The target is the ATP-dependent Clp protease adapter protein ClpS from Aliivibrio fischeri.

Target sequence: MSKLYEWISPDSDVLEQEKTELRPPSMYKVVLNNDDYTPMEFVVEVLDKFFSMDLEKATQLMLTVHYEGKAVCGTFTAEVAETKVAQVNTYSRDNEHPLLCTMEQA

Starting nanobody, numbered sequentially: QLQLVESGGGLVQAGGSMRLSCAASGTIEYYLVGWHRQAPGKQRELVAKILFDDIEYDDSVKGRFTISRDNTKNTVYLQMNSLKVEDTAVYYCAAERLWSGGLEYWGQGTQVTVSS

Structure prediction before any mutation:
């Protein structure tokens, strides 16, 4: 009687639990994209307000966007990244600027 | 439309100093501003550039030239010390606005001649 219980289900439950418990959360890059119309003074404001960038960091990001078309503002969990994207895009549209913030999996 | 006017060029002996000015017709605070030079028979080359506190120099002028700006006067300066005959060129000021599709504005140039 005790030998039959050893055959019923030991491996499947352990493997599912181990895979679930060991996966790190997915991380997302928050990306600022170039356009032809957003004033640079507004971009500097956005970087300070939503990403706590000082002028030195904001300058490097703006140069990267100028030469490469986009730059990563930071890497966050999905929920934080979604919040950052929404905050920047809403703030930009409320100020009538086309500045576009996006996210992509890291 | 931004207009740029260079001044301060002239003749100077080797080892001497000179300051160039680039006066803009409007605010330049948010422009990437550069000094370029073109010697006779050579291609124009970047000498120095400034955006806010971010400054970059060509290796040939590091330690001798200093770029700076005064936003209240809409003016960018190039202080040139320890001048060499090889620094002889027409010096141009250029300004490029980021987030603008790469629009750039150029001055007319000012001649710098370094004699031995």
């Amino acid at each position: 009687m005790s030998k039959l219980y050893e055959w019923i289900s030991p491996d499947s439950d352990v493997l599912e639990q181990e895979k679930t418990e060991l996966r790190p959360p997915s991380m997302y890059k928050v990306v600022l994209n170039n356009d032809d119309y957003t004033p640079m003074e507004f971009v500097v404001e956005v970087l300070d307000k939503f990403f706590s960038m000082d002028l030195e960091k904001a300058t490097q990001l703006m140069l990267t966007v100028h030469y490469e078309g986009k730059a990563v503002c930071g890497t966050f969990t999905a929920e934080v990244a979604e919040t950052k994207v929404a905050q920047v895009n809403t703030y930009s549209r409320d100020n009538e600027h086309p500045l576009l913030c996006t996210m992509e999996q890291a | 439309q931004l207009q740029l006017v260079e001044s301060g060029g002239g003749l100077v002996q080797a080892g001497g100093s000179m300051r160039l000015s680039c006066a803009a017709s409007g605010t330049i605070e948010y422009y990437l501003v550069g000094w370029h030079r073109q010697a006779p028979g050579k291609q124009r080359e970047l000498v120095a550039k400034i955006l806010f506190d971010d400054i970059e120099y060509d290796d040939s002028v590091k330690g001798r030239f200093t770029i700076s700006r005064d936003n209240t006067k809409n003016t960018v300066y190039l202080q040139m010390n320890s001048l060499k005959v090889e620094d002889t060129a027409v010096y141009y000021c250029a300004a490029e606005r980021l987030w603008s599709g790469g629009l750039e504005y150029w001055g007319q140039g000012t001649q710098v001649t370094v004699s031995s």

Nothing here rests on measurement: every structure and outcome is a computed prediction.

Problem. The template, our best design at any moment, is initially the starting nanobody. Its Phe52 in CDR2 touches target Met40, Val44, Leu55 and Thr59, while its Trp99 in CDR3 hydrogen-bonds to target Asn34 in a pocket including Val43, Met62 and Val65. Would F52L+W99F change predicted binding?

Solution. No, essentially not, so the template stays. Leu52 keeps only target Leu55, and Phe99 occupies the pocket without the hydrogen bond. That bond seems dispensable, although the substitutions could be offsetting each other.

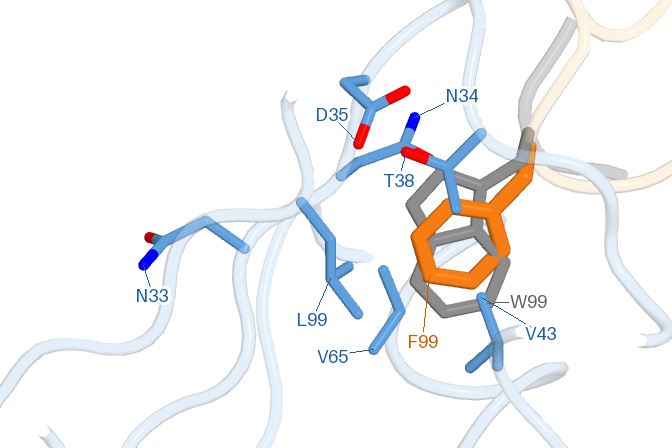
W99F, with the old side chain gray, the new one orange, and target residues including Asn34, Val43 and Val65 blue. Dashes in these pictures mark polar contacts in a single prediction; the text follows the consensus of the predictions, so the two can differ.

Problem. Binder Tyr30 in CDR1 rests against target Met40 and Glu41, and binder Leu51 against target Thr59 and Leu63. Is Y30R+L51R likely to hurt the interaction?

Solution. Yes, it likely does. The mutant cannot be placed reliably, so its contacts are unknown. Charged side chains may suit these partly nonpolar patches poorly.

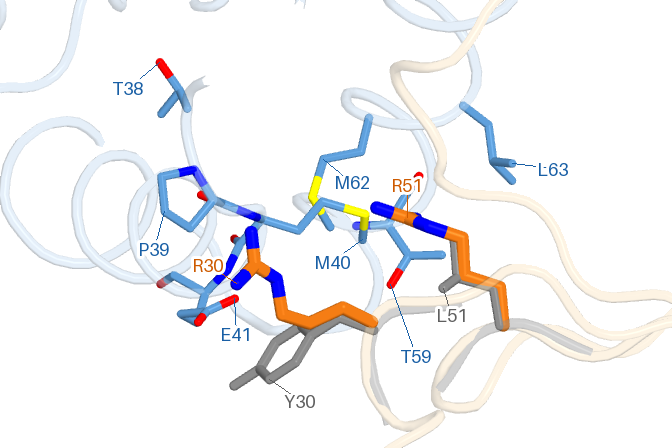
Y30R+L51R laid onto the template's pose, near target Met40, Glu41, Thr59 and Leu63.

Problem. Binder Lys49 grazes target Tyr67, and binder Ser100 grazes target Asp35 and Asp36. Should we expect K49F+S100G to keep, gain or lose binding?

Solution. It is predicted to gain, and becomes the template. Phe49 finds no steady contact, but the Gly100 backbone hydrogen-bonds to target Asn34 and the backbone of Asp35. Elsewhere, binder Tyr31 reaches target Met40, and binder Arg97 loses its salt bridge to target Glu41. Glycine may let CDR3 approach the target loop more closely, though neither substitution is tested alone.

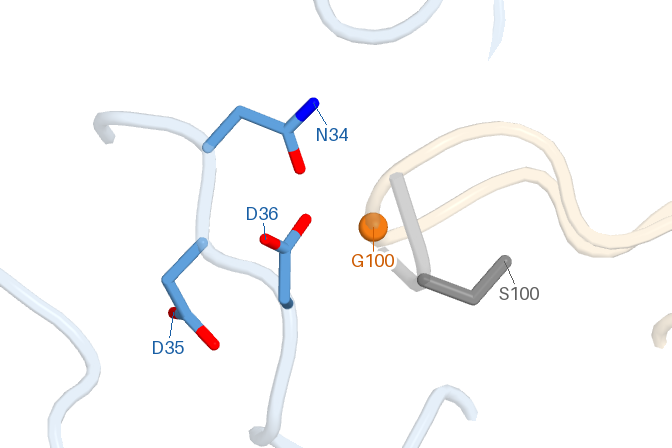
S100G beside target Asn34, Asp35 and Asp36.

Problem. Binder Tyr31 now leans on target Met40. Would Y31T bind any differently in the model?

Solution. Yes, predicted binding is weaker. Thr31 has no steady target contact, although binder Leu98 gains contacts with target Met40 and His66. Threonine is probably too short to replace the ring.

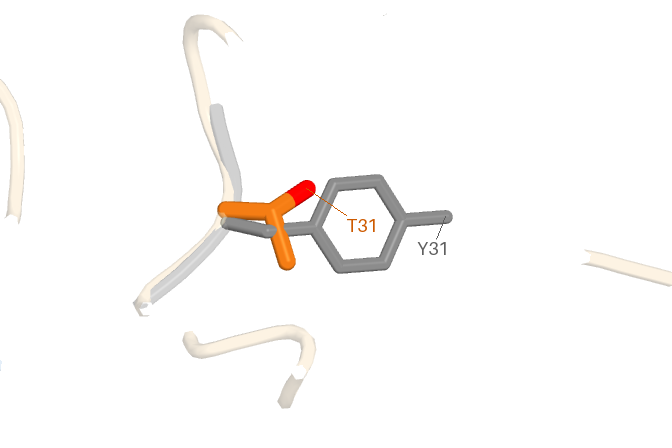
Y31T, with the old binder laid onto the new pose and no target residue close enough to draw.

Problem. Binder Asp54 in CDR2 hydrogen-bonds to Gln60 on a target helix. Is D54V likely to harm binding?

Solution. No, it should actually help, and this mutant becomes the template. Val54 sits against target Thr59. Binder Phe49 reaches target Leu63 and the Arg97 salt bridge returns, while a few contacts lapse, including that of Tyr31. This helix face seems to prefer a compact nonpolar group to a carboxylate, which is costly to strip of water.

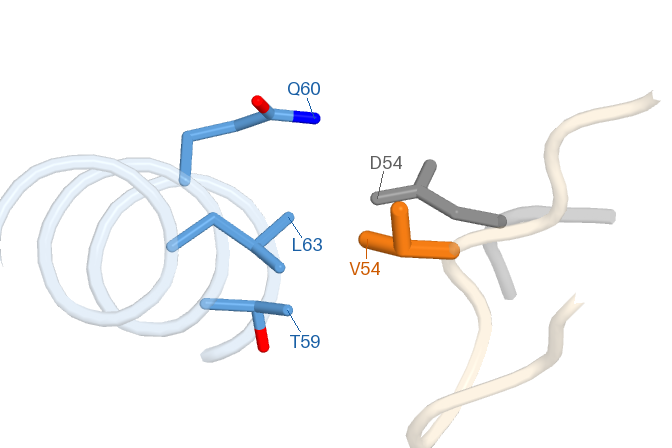
D54V beside target Thr59, Gln60 and Leu63.

Problem. Binder Phe52 touches target Met40, Leu55 and Thr59, and binder Trp99 fills the pocket, now hydrogen-bonding to target Asp35. Is F52L+W99M expected to keep, gain or lose binding?

Solution. It likely loses binding. Leu52 gives up target Thr59. Met99 gains a backbone hydrogen bond to target His66 but misses pocket residues including Met62 and Leu99. Since F52L was tolerated alongside Phe99 in an earlier template, the pocket may need an aromatic ring.

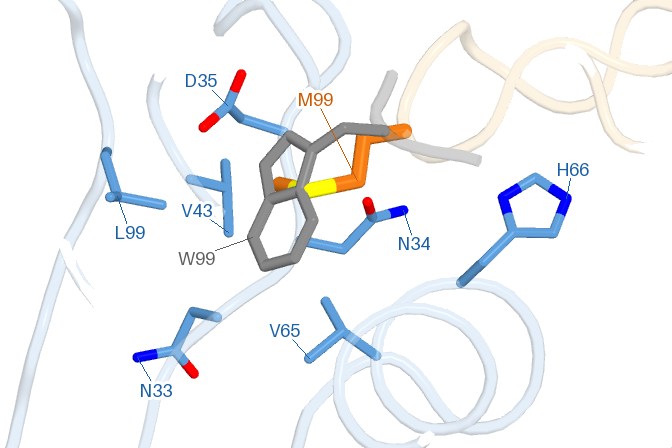
W99M among target Asn34, Val43, Val65 and His66.

Problem. Binder Leu98 nestles among target Met40, Met62, Leu63 and His66, while binder Gly100 now only brushes target Asp35 and Asp36. Would L98G+G100L alter predicted binding?

Solution. Yes, it is computed to be far weaker, with no dependable pose. Removing the side chain at 98 plausibly leaves a hydrophobic gap, while adding one at 100 may crowd the target loop.

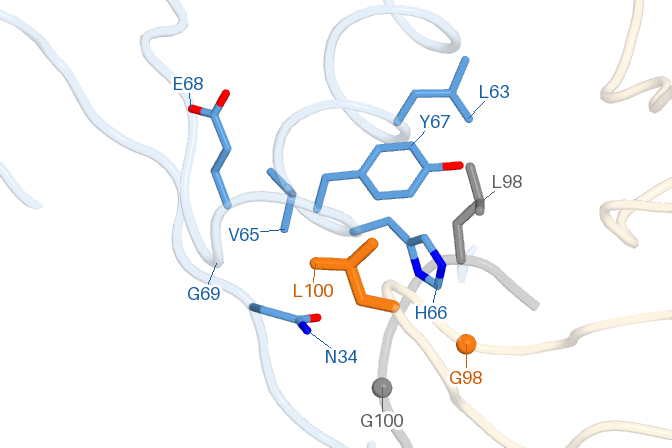
L98G+G100L laid onto the template's pose, near target Asn34, Leu63 and His66.

Problem. Binder Tyr30 lies against target Met40 and Glu41, and binder Gly101 skims target Asp35 and Asp36. Is Y30T+G101Y likely to damage the interaction?

Solution. Yes, the predicted damage is large. No trustworthy pose emerges, so lost ring packing at 30 and excess bulk at 101 remain guesses.

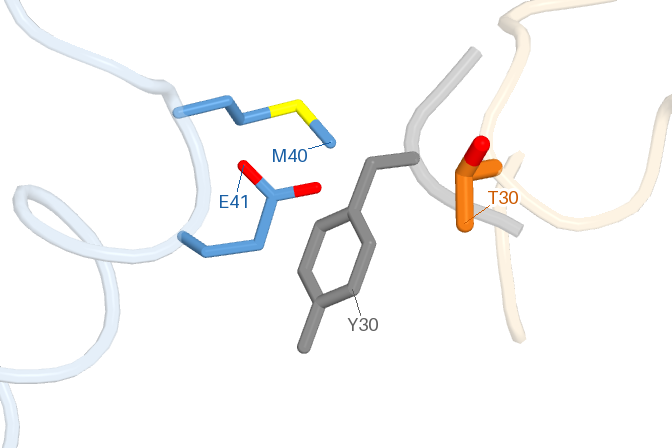
Y30T beside target Met40 and Glu41.

Problem. Binder Val33 has no steady target contact, whereas binder Val54 meets target Thr59. Should V33I+V54S keep, gain or lose binding?

Solution. It is expected to lose. Ile33 still has no steady contact, Ser54 only grazes target Thr59 and Gln60, and binder Glu96 loses its hydrogen bond to target His66. This fits a nonpolar preference at 54, although Ile33 could act indirectly.

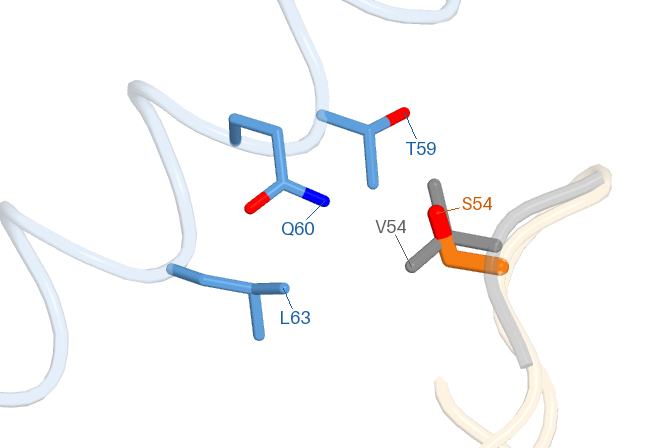
V54S beside target Thr59, Gln60 and Leu63.

Problem. Binder Leu32 just reaches target Leu63, and binder Phe52 covers target Met40, Leu55 and Thr59. Would L32F+F52M make a difference to modelled binding?

Solution. Yes, it is predicted to be much weaker. Phe32 makes no lasting contact, and Met52 trades target Met40 for Met62. Binder Phe49 leaves target Leu63, and the Arg97 salt bridge breaks. Either substitution might be unsettling the neighbouring loops.

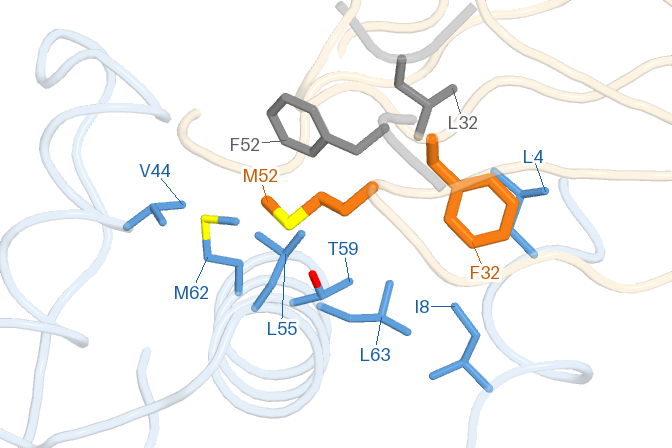
L32F+F52M with target residues including Leu55, Thr59, Met62 and Leu63.

Problem. Binder Phe49 contacts target Leu63, and binder Gly100 lies lightly against target Asp35 and Asp36. Is F49K+G100K likely to hurt?

Solution. Yes, a severe loss is predicted. Lys49 has no steady partner, and Lys100 meets target Pro39 without pairing with either aspartate. Binder Trp99 loses its hydrogen bond to target Asp35. Room near this acidic loop may matter more than opposite charge.

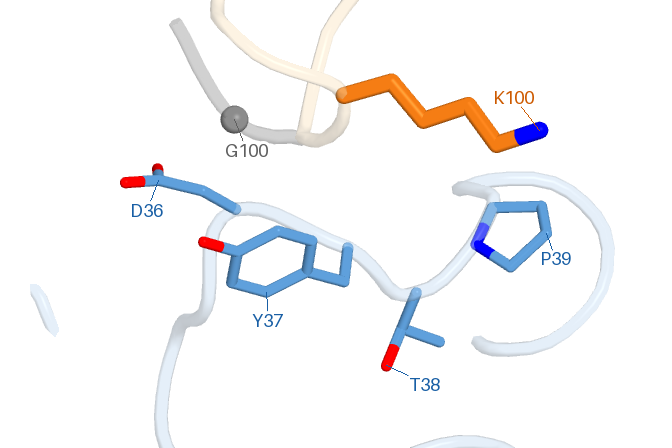
G100K near target Asp36 and Pro39, with the old binder laid onto the new pose.

Problem. Binder Leu51 presses on target Met40 and Thr59, and binder Gly100 borders the same aspartates. Do we expect L51F+G100T to keep, gain or lose binding?

Solution. It likely loses a great deal. Without a reliable pose, contacts cannot explain why, but both substitutions add bulk where space may be short.

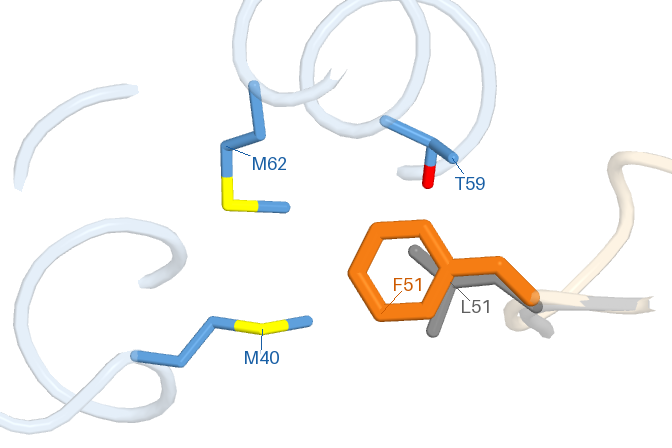
L51F laid onto the template's pose, near target Met40, Thr59 and Met62.

Problem. Take binder Phe52, on target Met40, Leu55 and Thr59, and again Gly100 by the target's acidic loop. Would F52Y+G100T change predicted binding?

Solution. Yes, it is modelled as far weaker. Tyr52 keeps the same partners and Thr100 brushes target Asp36 and Thr38, but binder Trp99 loses target Leu32 and its hydrogen bond to Asp35. The Lys100 mutant shares those losses, suggesting that a side chain at 100 disturbs its neighbour. The tyrosine hydroxyl may also carry a cost.

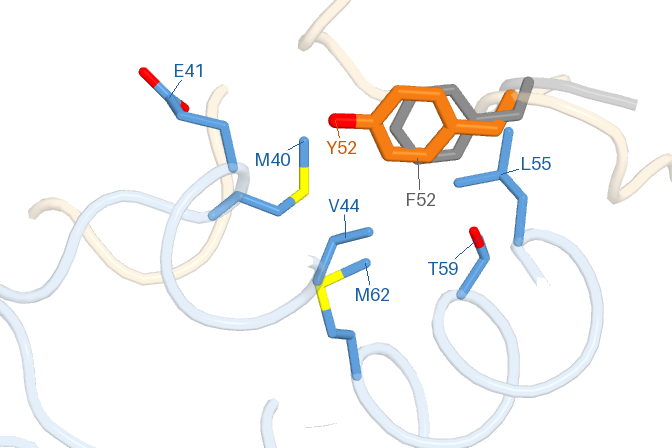
F52Y beside target Met40, Leu55 and Thr59.

Problem. Binder Phe49 rests on target Leu63, and binder Trp99 holds the pocket with its hydrogen bond to target Asp35. Is F49I+W99F likely to weaken the interaction?

Solution. No, it is predicted to help greatly, and this mutant becomes the template. Ile49 only skims target Leu63 and Tyr67. Phe99 lacks the hydrogen bond but touches target Asn34, Asp35, Val43, Met62, Val65 and Leu99. Binder Leu32, Val54 and Glu96 gain packing against target Leu63, Gln60 and His66, respectively. Smaller side chains may let the whole face settle closer, but the credit belongs to the pair: W99F brought no net gain alongside F52L.

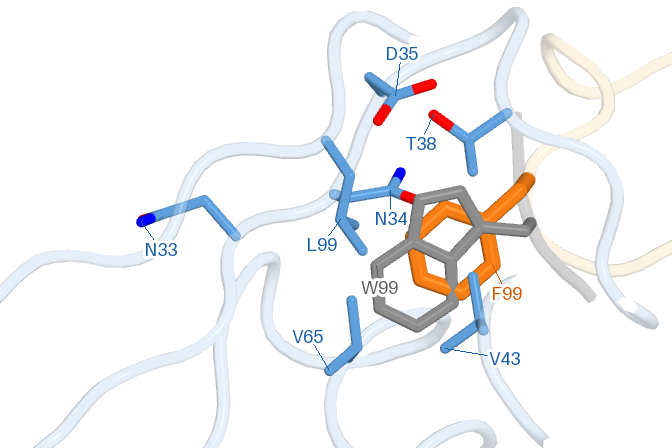
W99F among target Asn34, Asp35, Val43, Val65 and Leu99.

Problem. Binder Leu51 and Phe52 share target Met40 and Thr59, with Phe52 also reaching target Leu55. Should L51S+F52Y keep, gain or lose binding?

Solution. A large loss is expected. The pose shifts, Ser51 has no steady contact, and Tyr52 exchanges target Met40 for Glu56. Binder Val54 comes off the helix. The nonpolar pair probably holds CDR2 in place.

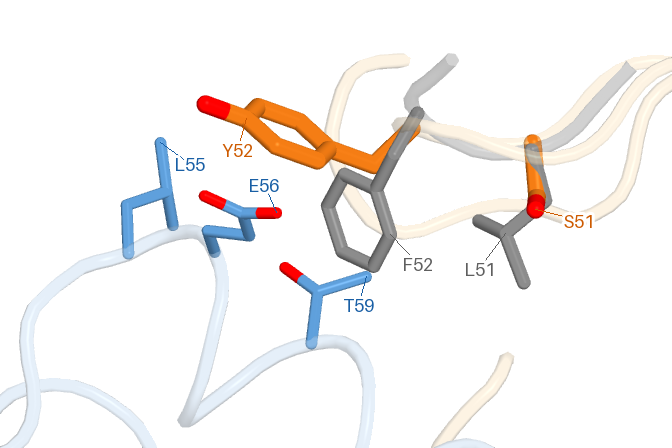
L51S+F52Y near target Leu55, Glu56 and Thr59, with the old binder laid onto the new pose.

Problem. Binder Val54 fits against target Glu56, Thr59 and Gln60. Would V54R bind any differently in the model?

Solution. Yes, predicted binding is far weaker. Arg54 touches target Thr59 and Leu63 and hydrogen-bonds to Gln60. Binder Leu32 loses target Leu63, while binder Glu45 and Leu46 pick up the target's N-terminal stretch. The long, charged side chain may disrupt the fit more than the new contacts can repay.

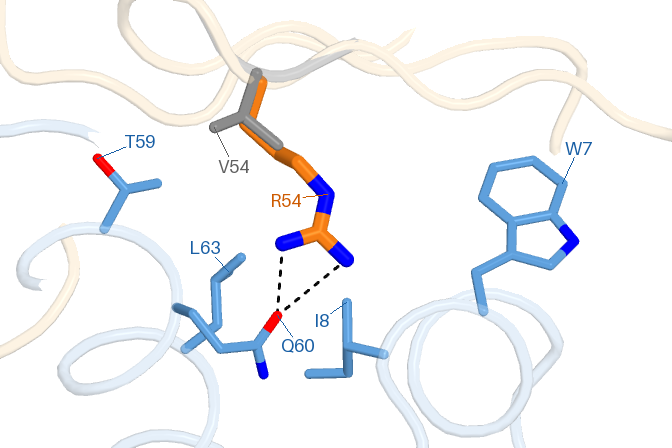
V54R near target Thr59, Gln60 and Leu63, with the old binder laid onto the new pose.

Problem. Binder Arg97 forms a salt bridge with target Glu41, and binder Leu98 contacts target Met40, Met62, Leu63 and His66. Is R97S+L98W likely to hurt binding?

Solution. Yes, it likely hurts badly, and the pose is uncertain. Serine cannot supply the charge, and tryptophan may be too large for the leucine's site.

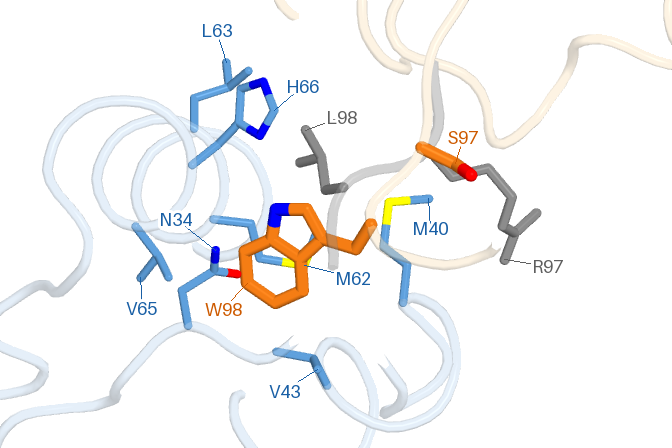
R97S+L98W laid onto the template's pose, near target Met40, Met62, Leu63 and His66.

The best design overall is the template reached with F49I+W99F. It differs from the start by K49I+D54V+W99F+S100G and is predicted to bind far better, with a confidently modelled interface.

Final sequence: QLQLVESGGGLVQAGGSMRLSCAASGTIEYYLVGWHRQAPGKQRELVAIILFDVIEYDDSVKGRFTISRDNTKNTVYLQMNSLKVEDTAVYYCAAERLFGGGLEYWGQGTQVTVSS

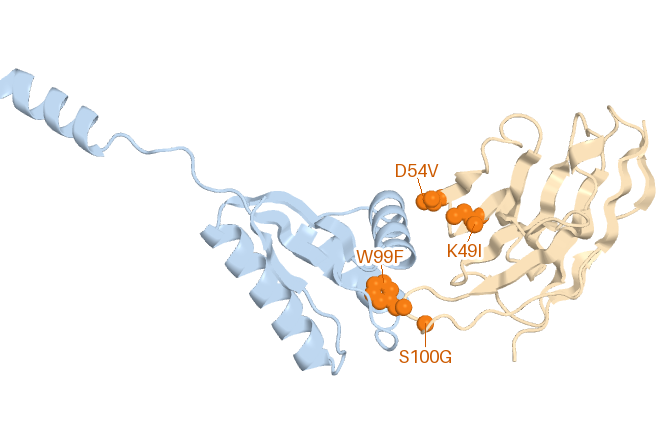
The whole final complex, with the target pale blue, the binder pale orange, and side chains that differ from the start as orange spheres.

What, then, does ClpS want from a binder? In CDR3, the predictions favor an aromatic ring at 99 for the pocket around target Val43, Met62 and Val65, with phenylalanine doing best when paired with binder Ile49. They favor leucine at 98 and glycine at 100, and perhaps at 101. Binder Glu96 and Arg97 supply polar links to target His66 and Glu41.

Along the target helices, the predictions favor nonpolar Leu51, Phe52 and compact Val54 in CDR2, supported by Tyr30, Tyr31 and Leu32 in CDR1. They disfavor bulk beside the target's Asp35 and Asp36, charged or small polar residues at binder positions 51 and 54, and drastic size changes at 98. Only positions 31 and 54 are tested singly, so the other preferences are inferred from contacts and paired substitutions.